# Editing a minibinder against a Bacillales minor capsid protein

The target was a minor capsid protein from Bacillales.

Target sequence: MPSDFIDDMANHLEAKFTLFDSFSVDVLPEDLNAITIRRTPAAPLERYLDDSRDWIIAFQILVKHQNQGQAIDTMNQLTIYLDELGPNAVTSADGSYQFIKSEIYTMPLLVEKDSRGSYIYSALFNATITKN

Starting binder sequence: SEIERLEEEIAALNNLHRALKRRHRELAEVDPEGSREAKEAAGAVLLRGMSLLRELYRKEQEAQ

The predicted pose of the binder on its target:
């Protein structure tokens, strides 16, 4: 696997935007307001890569916030940016891969209003990278 | 209710978006013009879905 693409993407997004929180990786925190990025199962087979250097990394972003409008606005901002994001936008920290593109796979939607009143939105994305 | 109608429409747009992205990929080599049209349609559906999320929020605030 390339050096941690999920960490590199989280760092990139934190540098690109003024977000209400930094990204947590893999686990959505119990905090009332949080943002999470995590890997999910790979994208559909039509993007099957015969070149062993090319990878499709599927990932999910979760946005949790007490203010529903804030959760929606944050998720929409991230989604429009990540859809059709082009080559070299994300820098590999150790140079092990080249970022080629990302795109939305599943549009944002509300998946939960938790017992403490926070709203949780989810969107799914695919990134394409080439291993160096 | 209007909230339920919006929720149903957002779900339908999600399904349509996925279908259009699939069509874009399937047509890429055999029908490049159709592929481009599917991609453009998917972008329009995405923007509409984002707009409906804001409308749903407004309606929920009005119901309080």
């Amino acid at each position: 696997m390339p050096s941690d693409f999920i960490d590199d993407m989280a760092n990139h997004l934190e540098a690109k935007f003024t977000l209400f929180d930094s990204f947590s990786v893999d686990v959505l925190p119990e905090d009332l307001n949080a943002i999470t990025i995590r890997r999910t199962p790979a994208a559909p087979l039509e993007r099957y890569l015969d070149d062993s250097r090319d990878w499709i990394i599927a990932f999910q972003i979760l946005v949790k916030h007490q203010n529903q409008g804030q959760a929606i606005d944050t998720m929409n901002q991230l989604t429009i940016y990540l859809d059709e994001l082009g080559p070299n936008a994300v820098t590999s920290a150790d140079g092990s891969y080249q970022f080629i593109k990302s795109e939305i796979y599943t549009m944002p939607l509300l998946v939960e209003k938790d017992s403490r009143g926070s709203y949780i939105y989810s969107a799914l994305f695919n990134a394409t990278i080439t291993k160096n | 209710s209007e909230i339920e109608r919006l929720e149903e429409e957002i779900a339908a747009l999600n399904n349509l978006h996925r279908a259009l992205k699939r069509r874009h990929r399937e047509l890429a080599e055999v029908d490049p013009e159709g592929s481009r049209e599917a991609k453009e349609a998917a972008g329009a559906v995405l923007l509409r879905g984002m707009s409906l999320l804001r409308e749903l929020y407004r309606k929920e605030q009005e119901a309080q």

Every effect reported here was computed from a predicted structure, and nothing was measured.

## 1. R25F+Y57I

In the starting binder, the first parent sequence, Arg25 on helix 1 formed a salt bridge with target Glu46, and Tyr57 on helix 2 lay against target Gln68, Gly69 and Ile72. In the R25F+Y57I variant, the binder's predicted hold on the target was weaker. No reliable binding arrangement emerged, and this variant alone could not show which edit was responsible.

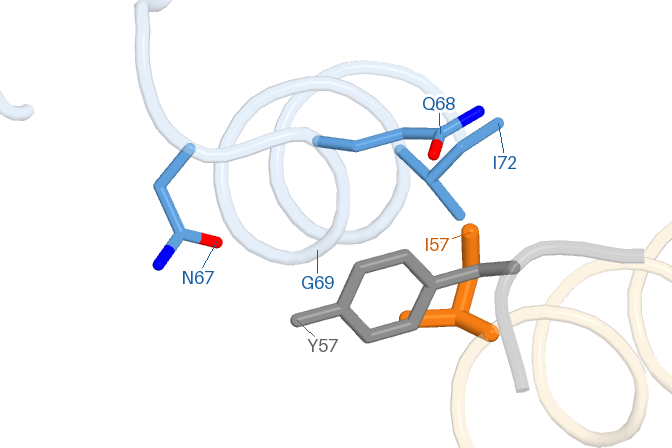
Y57I near target Gln68, Gly69 and Ile72, with the old side chain gray, the new one orange and target residues blue. Here and below, any dashes link polar atoms that lie close in one sampled model; the discussion ignores those that don't recur across predictions.

## 2. Y57L

Leucine replaced the binder's Tyr57, removing the ring that covered target Gln68, Gly69 and Ile72. Introduced into the binder, Y57L gave a predicted affinity that was roughly conserved, and the parent sequence stayed. Leu57 still reached target Gln68 and Ile72, while binder Leu46 gained contact with target Thr79. The ring thus seemed dispensable.

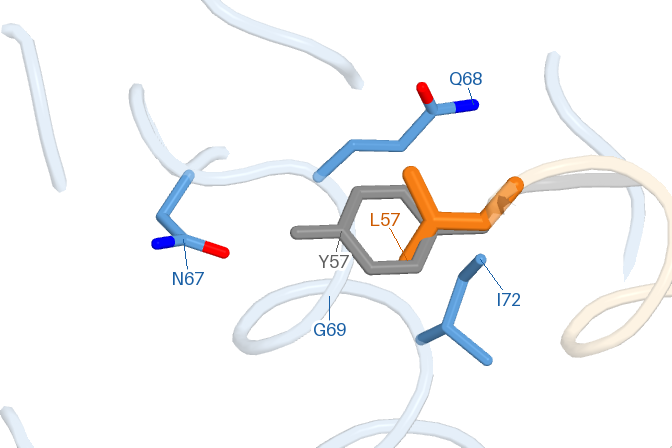
Y57L beside target Gln68, Gly69 and Ile72.

## 3. H17Y+R25F+L46K

Binder His17 rested on target Met107, Arg25 paired with target Glu46, and Leu46 lay against target Asp83, Ile104 and Met107. The H17Y+R25F+L46K change hurt predicted binding severely and was discarded. The complex could not be modelled with confidence. Placing a charge beside nonpolar side chains may have been costly, but the lysine's share was not isolated.

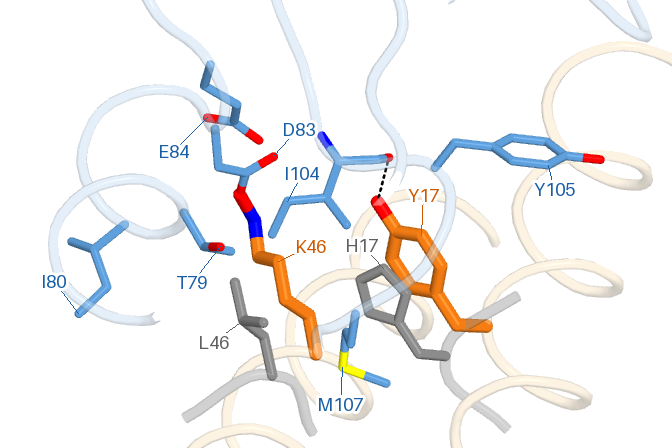
L46K and H17Y with target Asp83, Ile104 and Met107.

## 4. Y57I

Isoleucine alone replaced binder Tyr57, the residue covering target Gln68, Gly69 and Ile72. With Y57I, predicted binding went down, and the parent sequence was retained. The new contacts were uncertain. Since leucine, of the same size, was tolerated, shape was the likely cause: isoleucine branches next to the backbone and suits a helix less well.

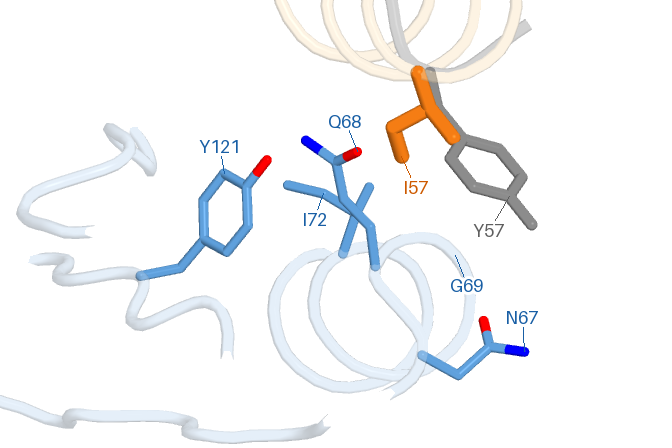
Y57I with target Gln68, Gly69, Ile72 and Tyr121.

## 5. L46G

This edit removed the helix 2 side chain that touched target Asp83, Ile104 and Met107. The L46G variant was predicted to bind about as strongly and was not adopted. Gly46 only grazed target Met107, and binder Asn14 lost its hydrogen bond to that residue's backbone. Neighbors may have compensated: binder Leu47 met target Ile80, and binder Met50 added contact with target Pro108 and a backbone hydrogen bond to target Asn76.

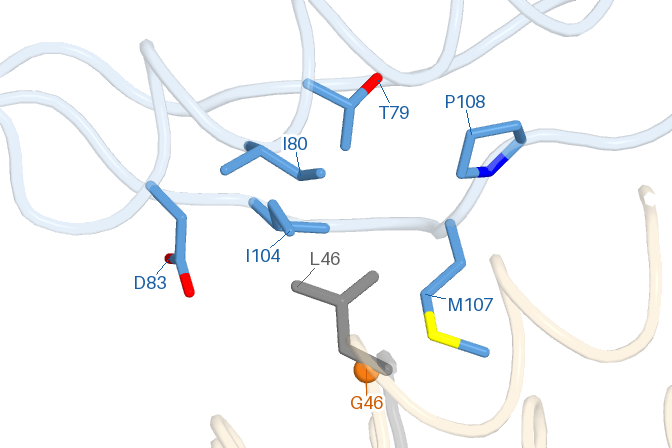
L46G among target Ile80, Asp83, Ile104 and Met107.

## 6. L13Y+R18M+R54P

Binder Leu13 brushed target Met107, Arg18 leaned on and hydrogen-bonded to target Tyr105, and Arg54 touched target Ile72 while pairing with target Asp73. After L13Y+R18M+R54P, the binder was expected to bind far more loosely, and the edits were dropped. Its position on the target was unresolved. Proline could not keep the salt bridge and may have distorted helix 2, though either other edit could have contributed.

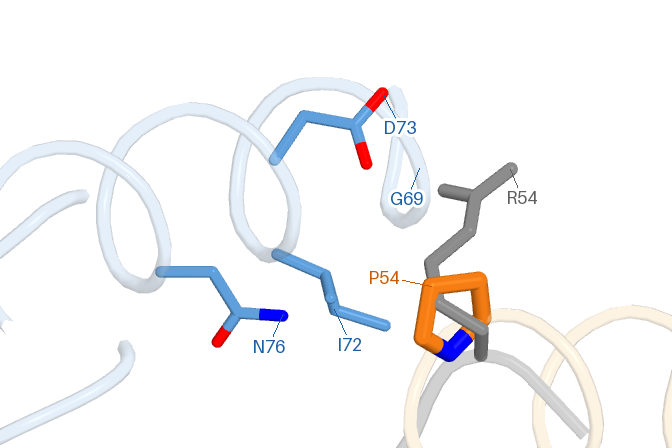
R54P facing target Ile72, Asp73 and Asn76.

## 7. H17Y

Tyrosine replaced binder His17, which met target Met107 from helix 1. In the H17Y variant, the binder's computed hold was weaker, so histidine stayed. No dependable structure was obtained, but the larger rigid ring may have been hard to accommodate.

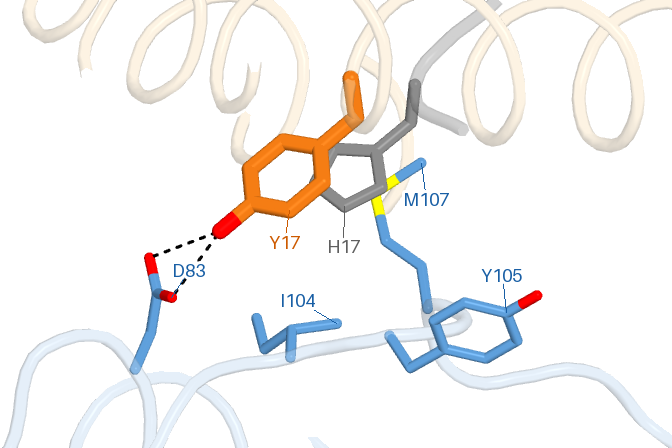
H17Y near target Asp83, Ile104 and Met107.

## 8. N14R+M50E+R54Q

Binder Asn14 touched target Thr106 and Met107, hydrogen-bonding to the latter's backbone. Binder Met50 lay across target Asn76, Thr79 and Ile80, and binder Arg54 engaged target Ile72 and Asp73. Introduced together, N14R+M50E+R54Q compromised the predicted affinity and were set aside. Contacts could not be assigned reliably. One possible cause was that helix 2 became more negative opposite an acidic target helix.

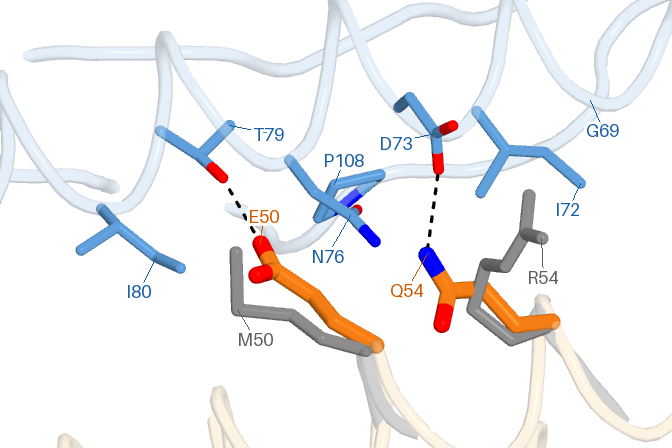
M50E and R54Q opposite target Asp73, Asn76, Thr79 and Ile80.

## 9. R18S+M50N

Short polar residues replaced binder Arg18, a partner of target Tyr105, and binder Met50, which spanned target Asn76, Thr79 and Ile80. The R18S+M50N change was about neutral for predicted binding and was not kept.

Ser18 made no lasting contact, and binder Asn14 let go of target Met107. However, Asn50 hydrogen-bonded to target Asn76 and Thr79, binder Lys21 bonded to the backbone of target Ile104, and binder Leu47 reached target Ile80. These gains plausibly offset the losses.

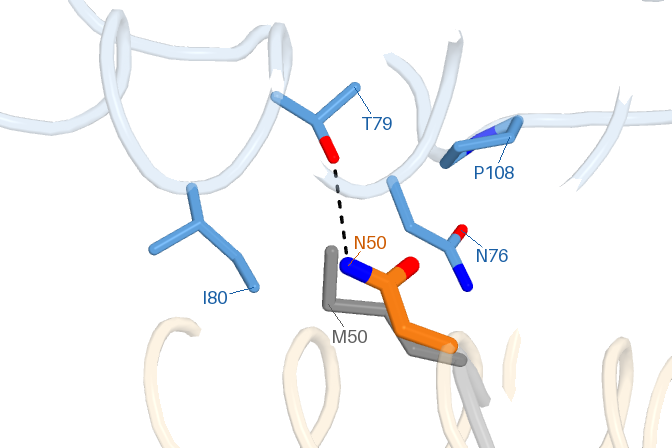
M50N beside target Asn76, Thr79 and Ile80.

## 10. H17K

Lysine replaced the binder's His17 ring, which sat on target Met107. With H17K, computed binding stayed about level, and the parent sequence stood. Lys17 formed a salt bridge with target Asp83 and touched target Ile104. Binder Arg18 also bonded to the backbone of target Tyr105, and binder Leu53 met target Ile72. Flexibility may have let lysine find partners where tyrosine could not.

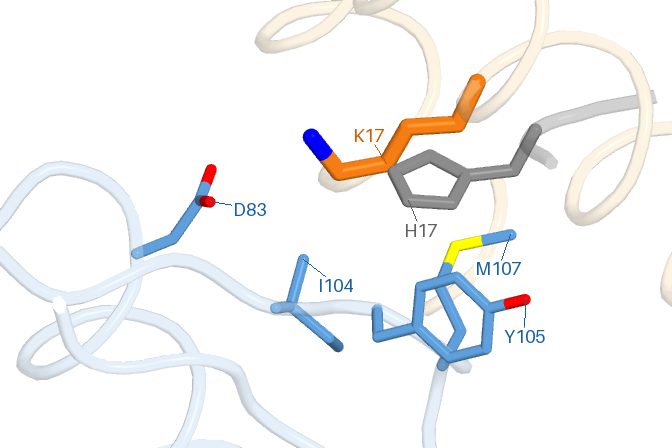
H17K with target Asp83, Ile104 and Met107.

## 11. L53K

Binder Leu53, on helix 2, rested against target Pro108. After L53K, the binder was predicted to bind much more loosely, and leucine was retained. No trustworthy complex emerged. The likely difficulty was that a charged group had to give up water to enter a largely nonpolar site.

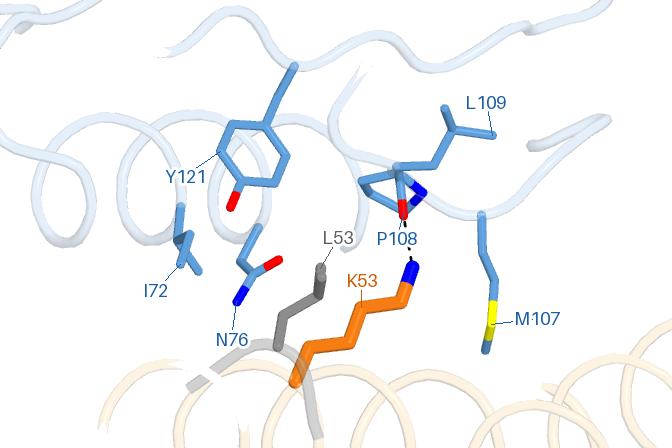
L53K among target Ile72, Pro108 and Tyr121.

## 12. V45F

Phenylalanine replaced binder Val45, a helix 2 residue that only skimmed target Met107. In the V45F variant, the modelled hold on the target was weaker, and the edit was rejected. With the binder's placement uncertain, contacts offered no explanation.

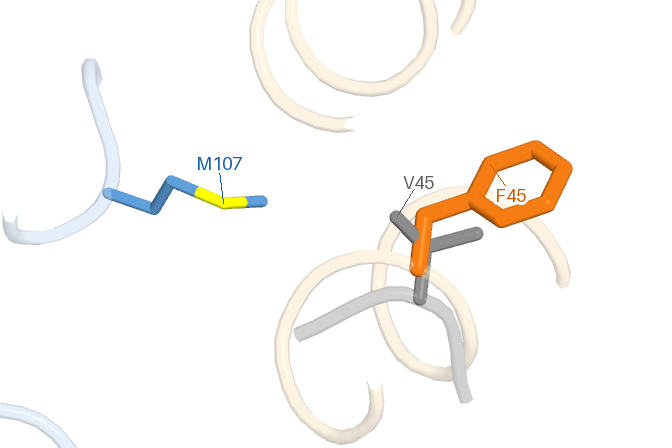
V45F near target Met107.

## 13. L53M

Methionine replaced binder Leu53 at its contact with target Pro108. Introduced into the binder, L53M improved the predicted affinity and entered the parent sequence. Met53 kept that contact and also reached target Ile72 and Tyr121. Binder Leu46 gained target Thr79, although binder Asn14 lost its bond to the backbone of target Met107. A flexible, uncharged chain probably fitted this nonpolar patch more comfortably.

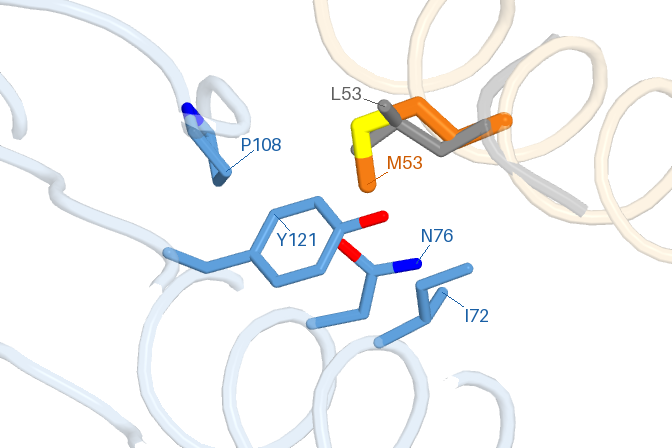
L53M among target Ile72, Pro108 and Tyr121.

## 14. Y57L+E60Q

In the new parent sequence, Tyr57 touched target Gly69 and Ile72, and Glu60 scarcely reached target Gln68. The Y57L+E60Q change helped predicted binding, and both edits were carried forward. Leu57 settled against target Gln68 and Ile72, while Gln60 remained peripheral. Removing a negative charge may have suited the acidic target. However, Y57L had been neutral in a different parent sequence, so the gain could not be assigned to E60Q alone.

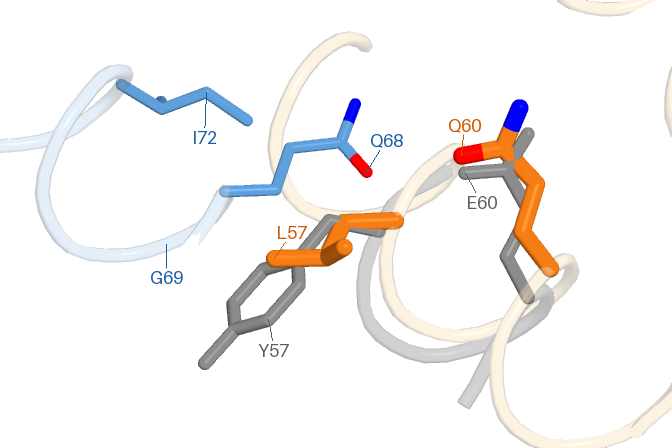
Y57L and E60Q beside target Gln68, Gly69 and Ile72.

## 15. N14Q

Binder Asn14, on helix 1, by now made only glancing contact with target Met107. The N14Q variant was predicted to bind more strongly and became the parent sequence. Gln14 lay against both Met107 and Leu109 of the target. Its extra methylene group probably supplied the reach while preserving the neutral amide.

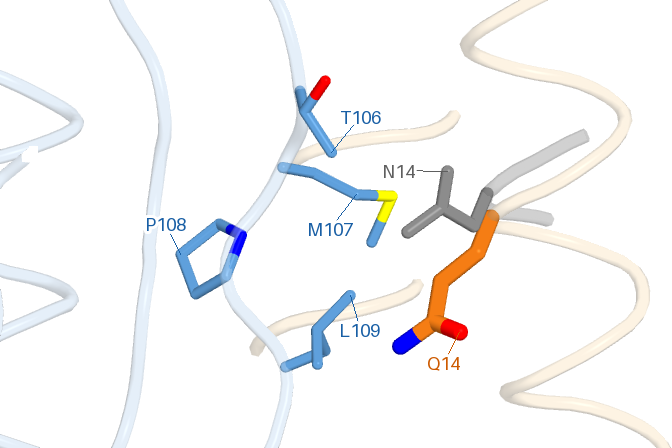
N14Q with target Thr106, Met107 and Leu109.

## 16. K21R+R25N+L57F

Binder Lys21 paired with target Glu103 and bonded to the backbone of target Ile104. Binder Arg25 grazed target Tyr105, and Leu57 touched target Gln68 and Ile72. After K21R+R25N+L57F, the binder was expected to bind more loosely, and none of the edits was kept. Arg21 preserved both interactions, Asn25 had no stable partner, and Phe57 added target Gly69. These modest differences did not clearly explain the decline.

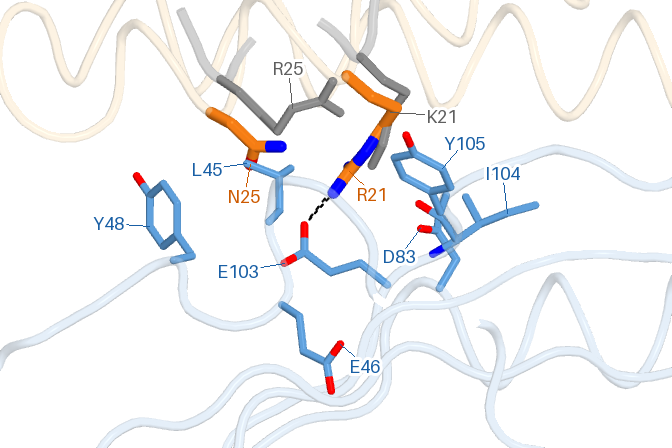
K21R and R25N near target Glu46, Glu103, Ile104 and Tyr105.

## 17. M50H

Histidine replaced binder Met50, which stretched over Asn76, Thr79 and Ile80 on the target helix. The M50H change greatly hurt computed binding, so methionine stayed. His50 touched and hydrogen-bonded to target Asn76 but lost the other two partners. Because asparagine had been tolerated alongside R18S, the ring's shape seemed a likelier cause than polarity alone.

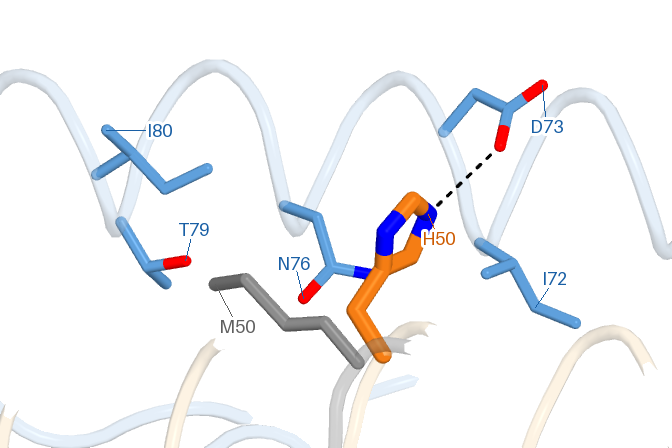
M50H opposite target Asn76, Thr79 and Ile80.

## 18. M53P

Proline replaced binder Met53, which contacted target Ile72, Pro108 and Tyr121. With M53P, predicted binding hardly moved, and the parent sequence was unchanged. Pro53 retained only target Ile72, which binder Arg54 and Leu57 both released. Rearrangement may have compensated: binder Met50 took up target Pro108 and a backbone hydrogen bond to target Asn76, while Arg54 met target Gly69.

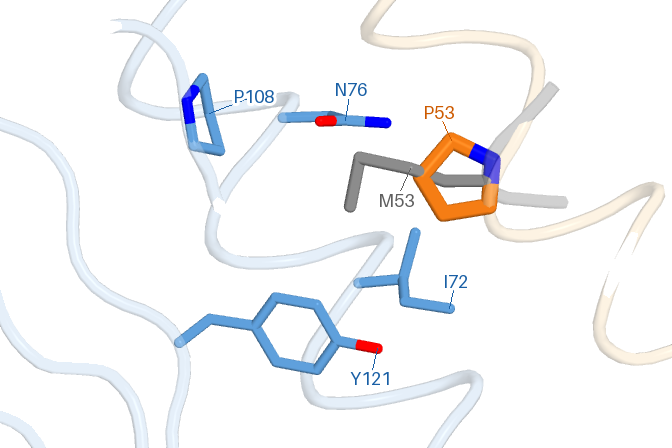
M53P with target Ile72, Pro108 and Tyr121.

## 19. E7K+N15D+K21L

On binder helix 1, Glu7 and Asn15 had no persistent target contacts, whereas Lys21 engaged target Glu103 and the backbone of target Ile104. In the E7K+N15D+K21L variant, the binder's predicted hold was stronger, and all three edits were kept.

Lys7 and Asp15 still lacked partners, but Leu21 nestled against target Ile104 and Tyr105. Binder Arg25 settled on target Tyr105 and binder Lys39 formed salt bridges with target Asp83 and Glu103, though Gln14 lost target Leu109. Leucine plausibly added nonpolar packing while Lys39 took over the charge pairing, but no edit was tested alone.

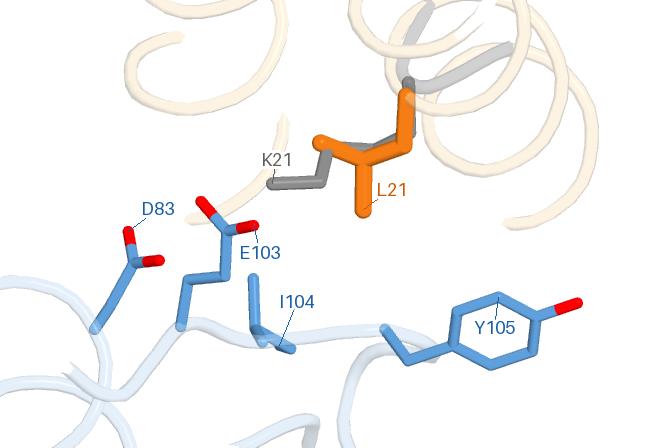
K21L beside target Asp83, Glu103, Ile104 and Tyr105.

## What the target favored

The best design carried E7K+N14Q+N15D+K21L+L53M+Y57L+E60Q. Its interface was modelled with confidence, and its predicted binding was far better than at the start.

Final binder sequence: SEIERLKEEIAALQDLHRALLRRHRELAEVDPEGSREAKEAAGAVLLRGMSLMRELLRKQQEAQ

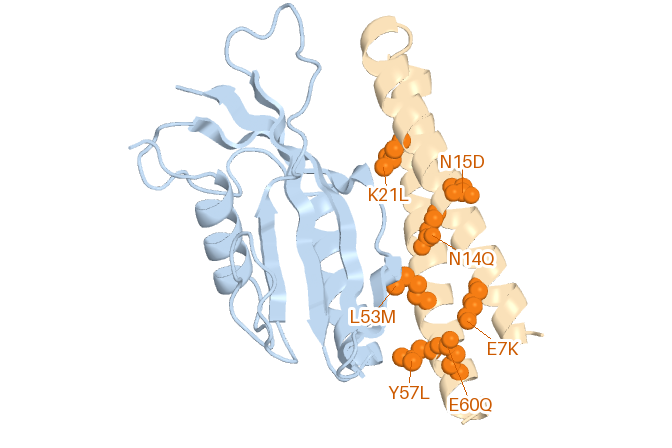
The final complex, with the target pale blue, the binder pale orange and side chains that differ from the start as orange spheres.

The predictions favored a mostly nonpolar face on binder helix 2. Leu46, Leu47 and Met50 covered the region around target Thr79 and Ile80, Met53 reached target Ile72 and Tyr121, and Leu57 met target Gln68 and Ile72. On binder helix 1, they favored Gln14, a compact His17 and a nonpolar Leu21 over target Ile104, Tyr105 and Met107, supported by binder Arg25. The binder's positive Lys39 and Arg54 complemented target Asp83, Glu103 and Asp73.

Among single binder edits, the predictions most strongly disfavored lysine at 53 and histidine at 50, followed by large aromatic rings at 17 or 45 and isoleucine at 57. Proline at 54 and lysine at 46 were suspect, but appeared only in combinations. Glycine at 46 and proline at 53 were tolerated, suggesting that this target forgave a lost contact more readily than a misplaced charge or an ill-fitting shape.